# Nanobody design against an anti-sigma factor antagonist

The target, an anti-sigma factor antagonist from Pseudomonadota: MDIQLRDANGATIVAVAGKLDALTAADYEKAMKALFADGKTRCVVDFSELTYISSAGLRVLLAAAKQNKAAGGRTVFAGVKGNVLSVIEMTGFTSILSLHDTVDAALGAM

The starting nanobody, numbered sequentially along its chain: EVQLVESGGGLVQAGGSLRLSCVASGIPFIRDLMAWYRQPPGNERDWVATILTRTTYYADSVKGRFTVSRDNAKNTLYLQMNSLEPEDTATYYCWDHDARIWGQGTLVTVSS

Co-folded model of the target and the binder:
């Protein structure tokens, strides 16, 4: 799993590539907590290169979004597709996550 | 190989309660991510609730009335349904993320 950060329009884009699973969930959680501690609470999580998410990955994804919201921030998701989208749909989490087709669309919703 | 079997459905009057069970068999391990769905007659399956580890999530239409719980010793997922309404009439299914399987369903009919 690879995580790359960039700034755009006062938001931080978190590009995640590969798999978010039990082996990598801690790395995602650590990266997001570091962003929040640095005051970067307007986050677009770009999943366009994410190919797999497990239950452990979903847990840390939801926990980080909840932590950011509790601190007054906002986390939105972009580029969710394929098997990752299917899992989010099957869990009903499309009703609690802010999903957008592209990073540009997600930035516009901030 | 892994099978999910729902039970506990039946006929109940509006305002009543039922507890549904979903027993997992075939591969005896604890499931982190399971969900309840329902399919009203003539309609598509609608998401009802999800349990992820120990955290529960609910559709707005059932919040405060339905509670998901799990008994790991019995490999069973429960759905406690209180304050049932006629709109809750459906076949209820459980779903397991890791096995990617549905149960056979259990029919709940709520009469007015």

All structures and binding effects described here are computed, not measured.

## Mutant 1: What do Y57W and W95Y do to the starting nanobody?

Predicted binding is reduced, so the starting design stays. Its Y57, in CDR2, rests against target L62, F93 and I96, while W95, in CDR3, covers target M90 and T91. The edits enlarge one aromatic side chain and shrink the other. The model cannot place the mutant reliably, and either edit could be responsible.

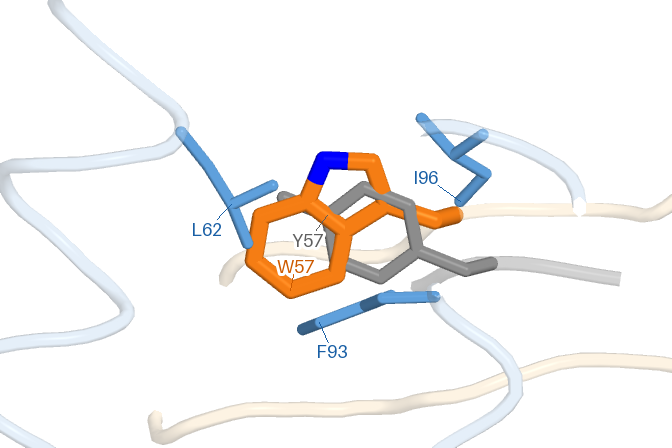
Y57W beside target L62, F93 and I96, with the old side chain gray, the new one orange and target residues blue. These views use one predicted model apiece and draw its polar contacts as dashes; the text follows the consensus of the predictions, so the two can differ.

## Mutant 2: What if W95Y comes with T50V?

This mutant is less likely to bind, by the model, and is set aside. Binder T50, in CDR2, touches target F93 and hydrogen-bonds to the backbone of target T91. Valine has a similar shape but lacks the hydroxyl. No dependable pose emerges. W95Y is common to both mutants so far, which makes it a suspect without proving the case.

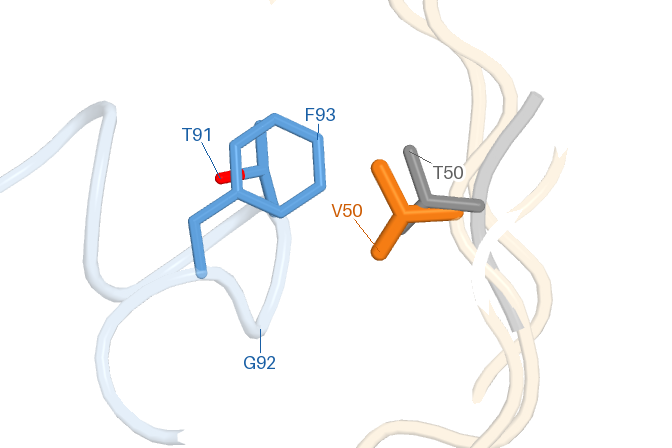
T50V, laid onto the earlier design's pose, with target T91, G92 and F93.

## Mutant 3: How do L33F and L52N fare?

The pair is predicted to be harmful and is dropped. Binder L33, in CDR1, touches target S55 and T91, and L52, in CDR2, lies against target S55, L58, R59 and F93. Phenylalanine may crowd the first site, and polar asparagine may suit the largely oily second one poorly, though the mutant's placement is too uncertain to tell.

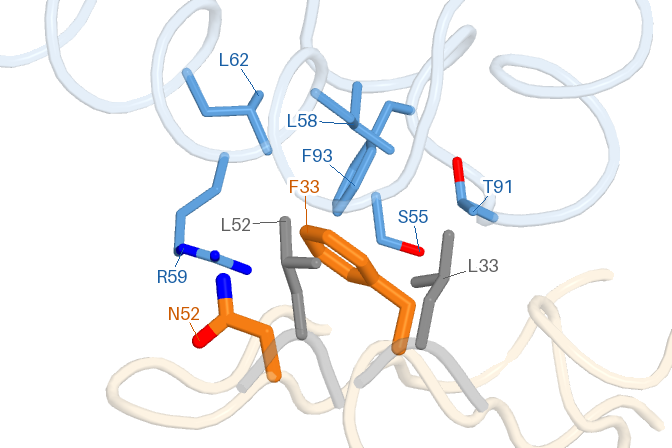
L33F and L52N with target S55, L58, R59, L62, T91 and F93.

## Mutant 4: What follows from F29G and H97L?

Predicted binding is greatly improved, and this becomes the best design so far. In CDR3, H97 touches target S54 and V87, whereas L97 touches S55 and V87. Binder D98 gains hydrogen bonds to target S55, including its backbone, and binder T53 reaches target R59, although binder L33 loses touch with S55.

Leucine plausibly suits the nonpolar V87 better than histidine does. Position 29, in CDR1, has no lasting contact before or after, but glycine could alter the loop's shape, so neither edit takes sole credit.

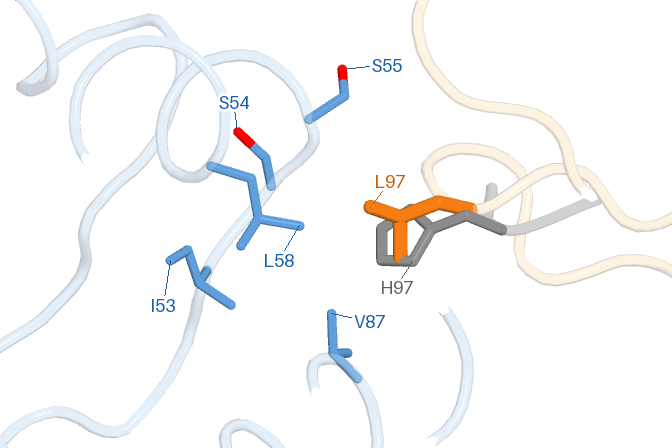
H97L with target I53, S54, S55, L58 and V87.

## Mutant 5: What about T50H and L52I?

The mutant is much less likely to bind, by the model, and is not kept. Histidine puts a bulky ring where binder T50 bonds to the backbone of target T91. Isoleucine stays hydrophobic but branches closer to the backbone than L52, which fits against target L58, R59 and F93. Shape may matter at either site, but there is no trustworthy pose to check.

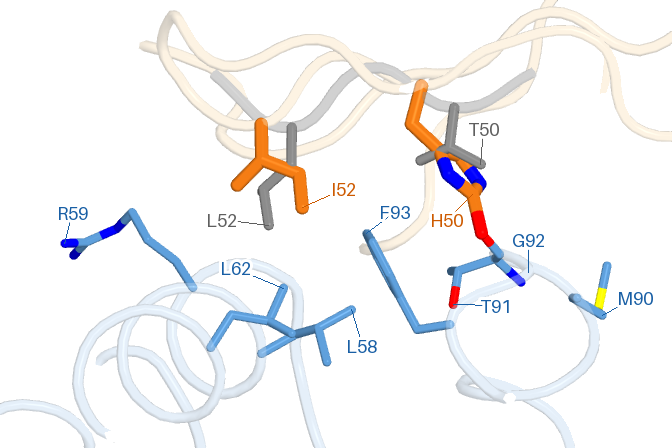
L52I and T50H with target L58, R59, L62, M90, T91, G92 and F93.

## Mutant 6: What happens with L33G and T55S?

Predicted binding is improved, and both edits are carried forward. Binder L33 lies against target L58 and T91 by this stage, while G33 only grazes target S55. Binder L97 adds contacts with target S54 and T91, as binder W95 loses T91. Removing one leucine may let the other settle in. The binder's own position 55, in CDR2, makes no stable contact as threonine or serine, so its contribution is unexplained.

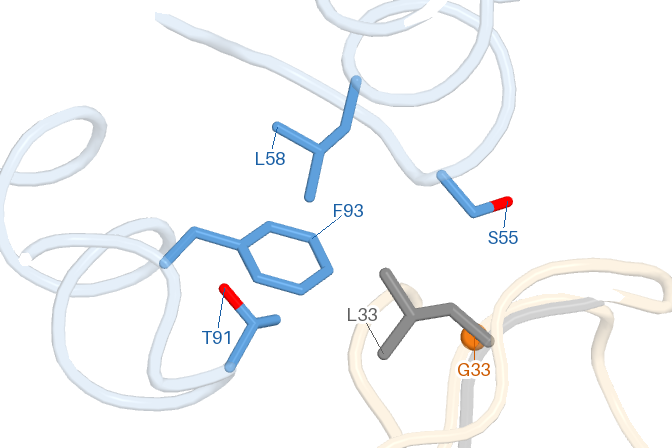
L33G with target S55, L58, T91 and F93.

## Mutant 7: How does the design respond to L52R and L97Q?

These edits are predicted to be very harmful and are discarded. Binder L97 now spans target S54, S55, V87 and T91, and glutamine makes that contact polar. Arginine at binder position 52 would bring a positive charge near target R59. Repulsion and lost hydrophobic packing are both plausible, but the model settles on no clear arrangement.

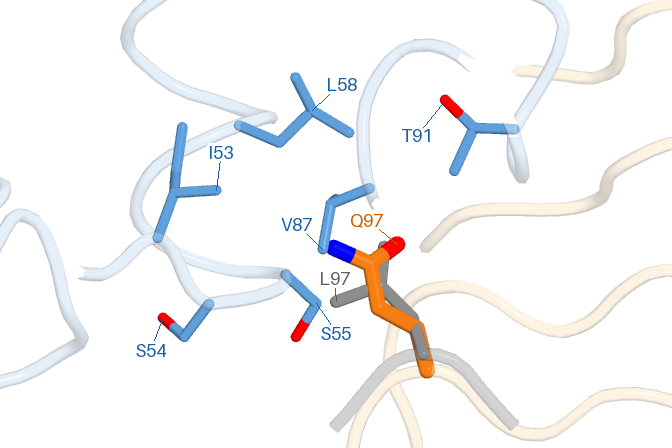
L97Q, laid onto the earlier design's pose, with target I53, S54, S55, L58, V87 and T91.

## Mutant 8: What do T53G and Y57W bring?

The mutant is more likely to bind, by the model, and becomes the best design so far. Binder Y57 at this point reaches target F93 and I96, and the larger W57 also covers L62. In CDR2, G53 retains only a trace of threonine's contact with target R59. Binder D32, in CDR1, now touches and hydrogen-bonds to target S55.

Tryptophan seems to suit this broad hydrophobic patch, and glycine may give D32 room, though their effects cannot be separated. Y57W also appears in mutant 1, so an edit's companions and background matter.

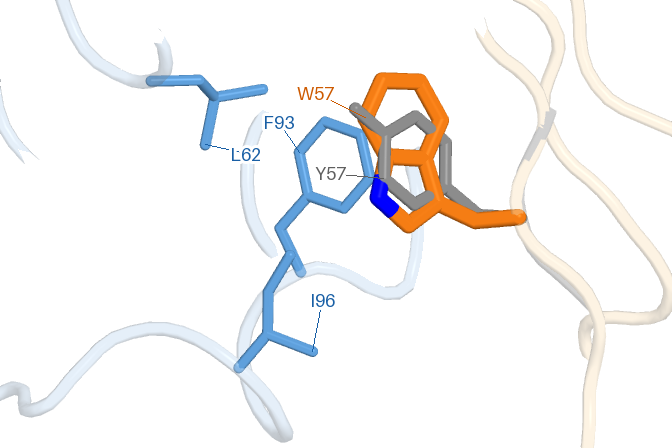
Y57W with target L62, F93 and I96.

## Mutant 9: Where do G53L and L97G lead?

Predicted binding is sharply reduced, and neither edit stays. Leucine adds bulk at binder position 53, next to target R59, while glycine removes the side chain that spans target S54, S55, V87 and T91. Crowding at one site or a gap at the other could explain the result, although the pose is unresolved.

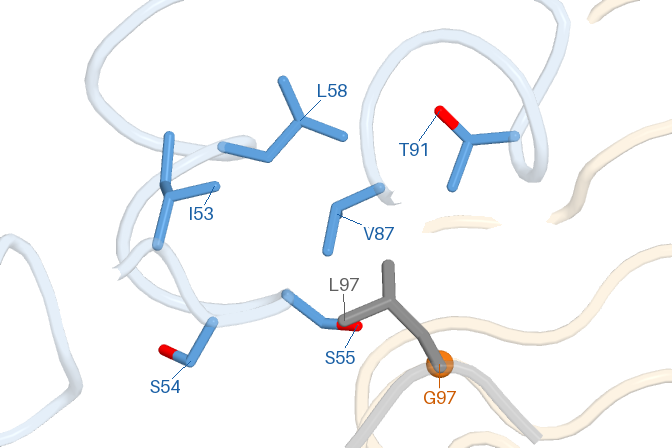
L97G with target I53, S54, S55, L58, V87 and T91.

## Mutant 10: What is the effect of D32W and D98V?

Together they are predicted to be very harmful, so both aspartates remain. Binder D32 hydrogen-bonds to target S55 and forms a salt bridge with target R59. Binder D98 also bonds to S55, including its backbone. Neither replacement side chain can accept these hydrogen bonds or supply the charge, which may be why no convincing complex is found.

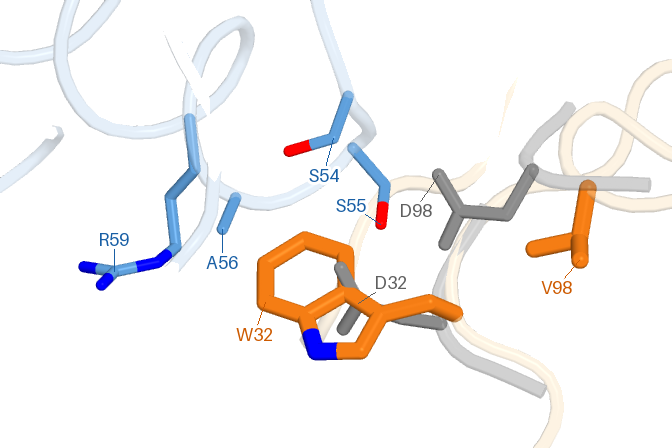
D32W and D98V with target S54, S55, A56 and R59.

## Mutant 11: How do L52F and L97W compare with the leucines?

By the model, this mutant is far less likely to bind, and the leucines stay. Both edits preserve hydrophobic character but introduce large, rigid rings, one facing target L58 and F93 and the other target V87 and T91. The space at one or both sites may be too tight, though the model offers no firm pose to show it.

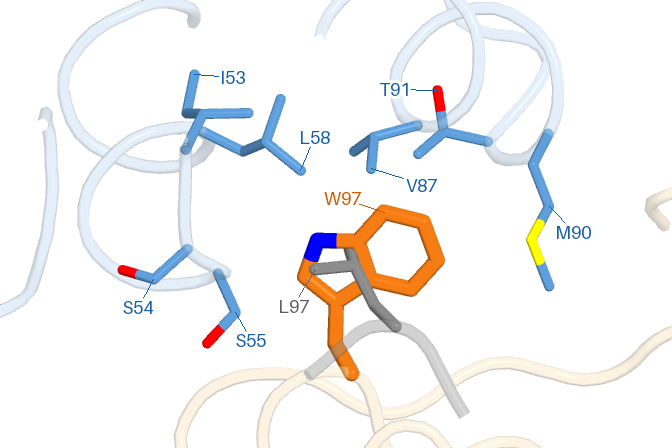
L97W with target I53, S54, S55, L58, V87, M90 and T91.

## Mutant 12: What if D98V is paired with R100Y?

Predicted binding is strongly reduced, and the pair is dropped. Binder R100, in CDR3, hydrogen-bonds to the backbone of target I53 and leans on target V87. Tyrosine may not reproduce that reach, and valine cannot make the side-chain bonds of D98 to target S55. With the mutant's position uncertain, either loss could matter.

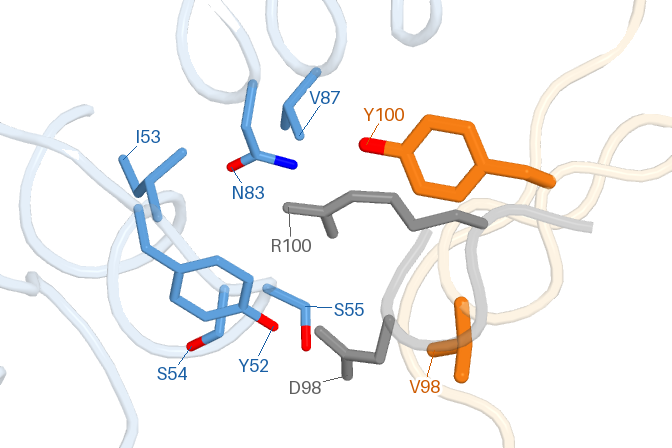
R100Y and D98V with target Y52, I53, S54, S55, N83 and V87.

## Mutant 13: What comes of L52Y and D98I?

The combination is predicted to be very harmful and is not adopted. Tyrosine puts a ring and a hydroxyl where binder L52 meets target L58 and F93. Isoleucine, like valine before it, replaces the carboxylate of binder D98 with hydrocarbon beside target S55. Both look like mismatches, but no reliable pose is available to confirm either.

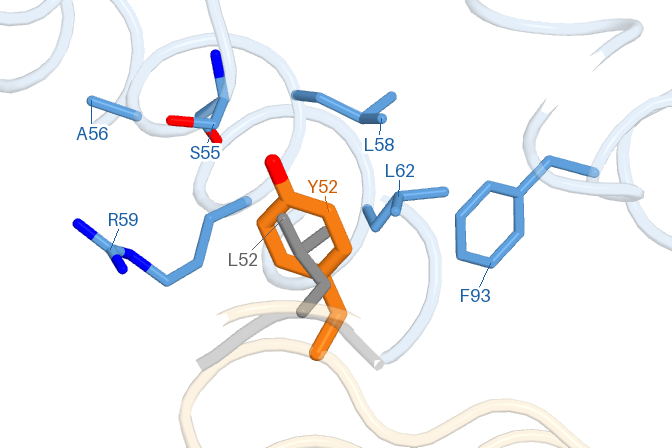
L52Y with target S55, A56, L58, R59, L62 and F93.

## Mutant 14: What do L52E and W57Y change?

Predicted binding is greatly reduced, so the best design so far stands. Binder E52 gains a salt bridge with target R59 and a hydrogen bond to target S55, but gives up leucine's contacts with L58 and F93. Binder Y57 keeps target F93 and I96 and loses L62.

The backbone of binder G33 also bonds to target S55, while D32 and D98 each lose a bond to it. The new polar contacts apparently fail to repay the lost packing and displaced bonds.

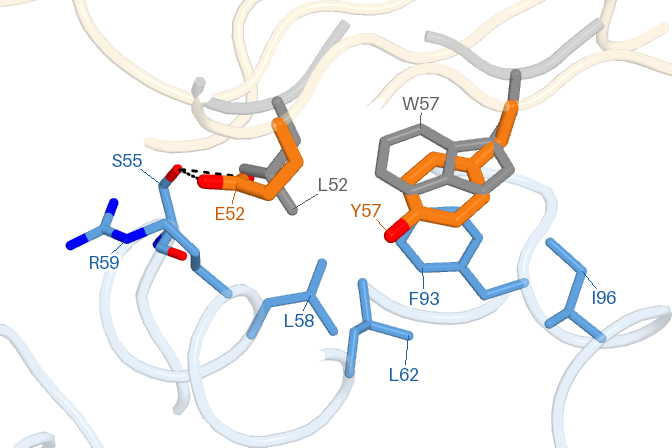
L52E and W57Y with target S55, L58, R59, L62, F93 and I96.

## Mutant 15: How do G33T and L97V play out?

The mutant is much less likely to bind, by the model, and is set aside. Binder T33 touches and hydrogen-bonds to target S55, but binder D32 and L52 stop packing against that serine. The shorter V97 only brushes target L58, V87 and T91. Valine may lack leucine's reach, and threonine may displace its neighbors.

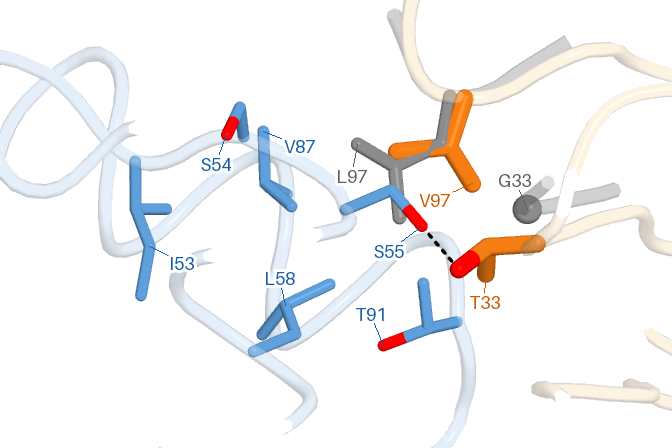
L97V and G33T with target I53, S54, S55, L58, V87 and T91.

## Mutant 16: What results from D98S and R100A?

These edits are predicted to be very harmful and are not kept. Neither S98 nor A100 holds a lasting contact, so their links to target S55, I53 and V87 disappear. Binder L97 also loses target T91. Serine can form hydrogen bonds, yet here it does not stand in for aspartate, perhaps because it is shorter and uncharged.

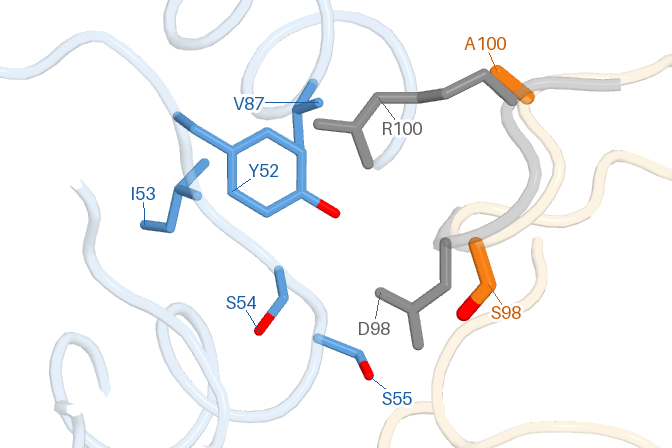
R100A and D98S with target Y52, I53, S54, S55 and V87.

## Mutant 17: What do D32L and D98I do together?

Predicted binding is heavily reduced, and both edits are dropped. Leucine is close to aspartate in size but cannot form the salt bridge with target R59, and neither new side chain can hydrogen-bond to target S55. The pose is again uncertain. Together with mutant 10, this suggests that polar chemistry matters for at least one of these two positions.

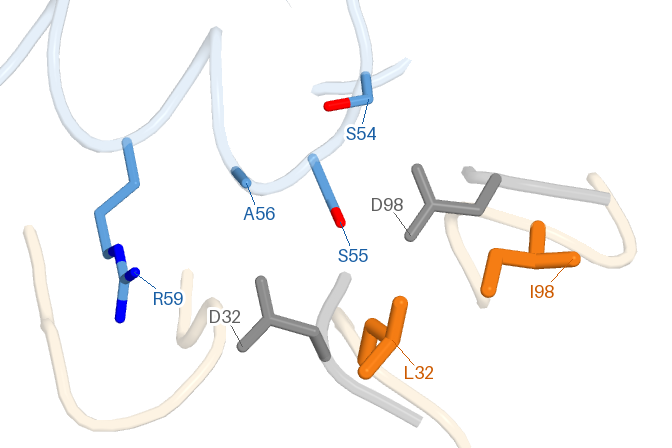
D32L and D98I with target S54, S55, A56 and R59.

## What does this target want from a binder?

The best design overall is mutant 8, which carries F29G, L33G, T53G, T55S, Y57W and H97L. It has a confidently modelled interface and is far more likely to bind than the starting nanobody, by the model.

Its sequence: EVQLVESGGGLVQAGGSLRLSCVASGIPGIRDGMAWYRQPPGNERDWVATILGRSTWYADSVKGRFTVSRDNAKNTLYLQMNSLEPEDTATYYCWDLDARIWGQGTLVTVSS

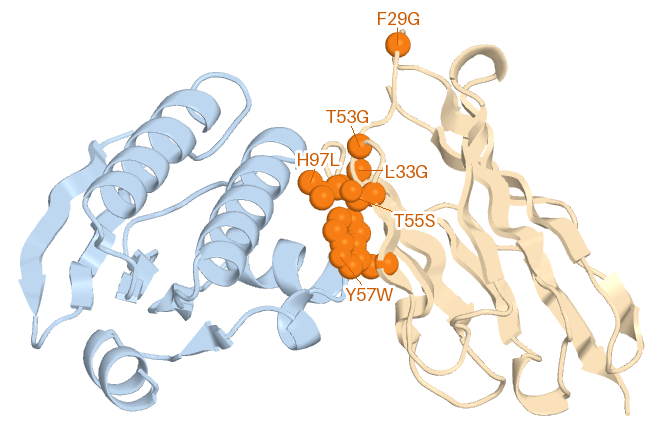
The whole final complex, with the target pale blue, the binder pale orange and side chains that differ from the start as orange spheres.

Because the edits come in pairs, preferences at single positions are inferences. The predictions favor well-fitted hydrophobic side chains on the target's helices: binder L52 against L58 and F93, W57 over L62, F93 and I96, and L97 against V87 and T91. Binder Y37, W95 and W102 surround target M90, while binder W47 and T50 hydrogen-bond to the backbone of target T91. Of these five, Y37, W47 and W102 are framework residues that no mutant tests.

Around target S55, the predictions favor aspartates at binder positions 32 and 98, with D32 also pairing with target R59. They favor keeping binder R100 to reach the backbone of target I53, and glycine at binder positions 33 and 53, possibly to leave room.

The predictions argue against making those aspartates hydrophobic, shortening L97, or replacing L52 or L97 with aromatic or polar side chains. Even a new salt bridge or hydrogen bond can accompany reduced predicted binding when existing packing is lost.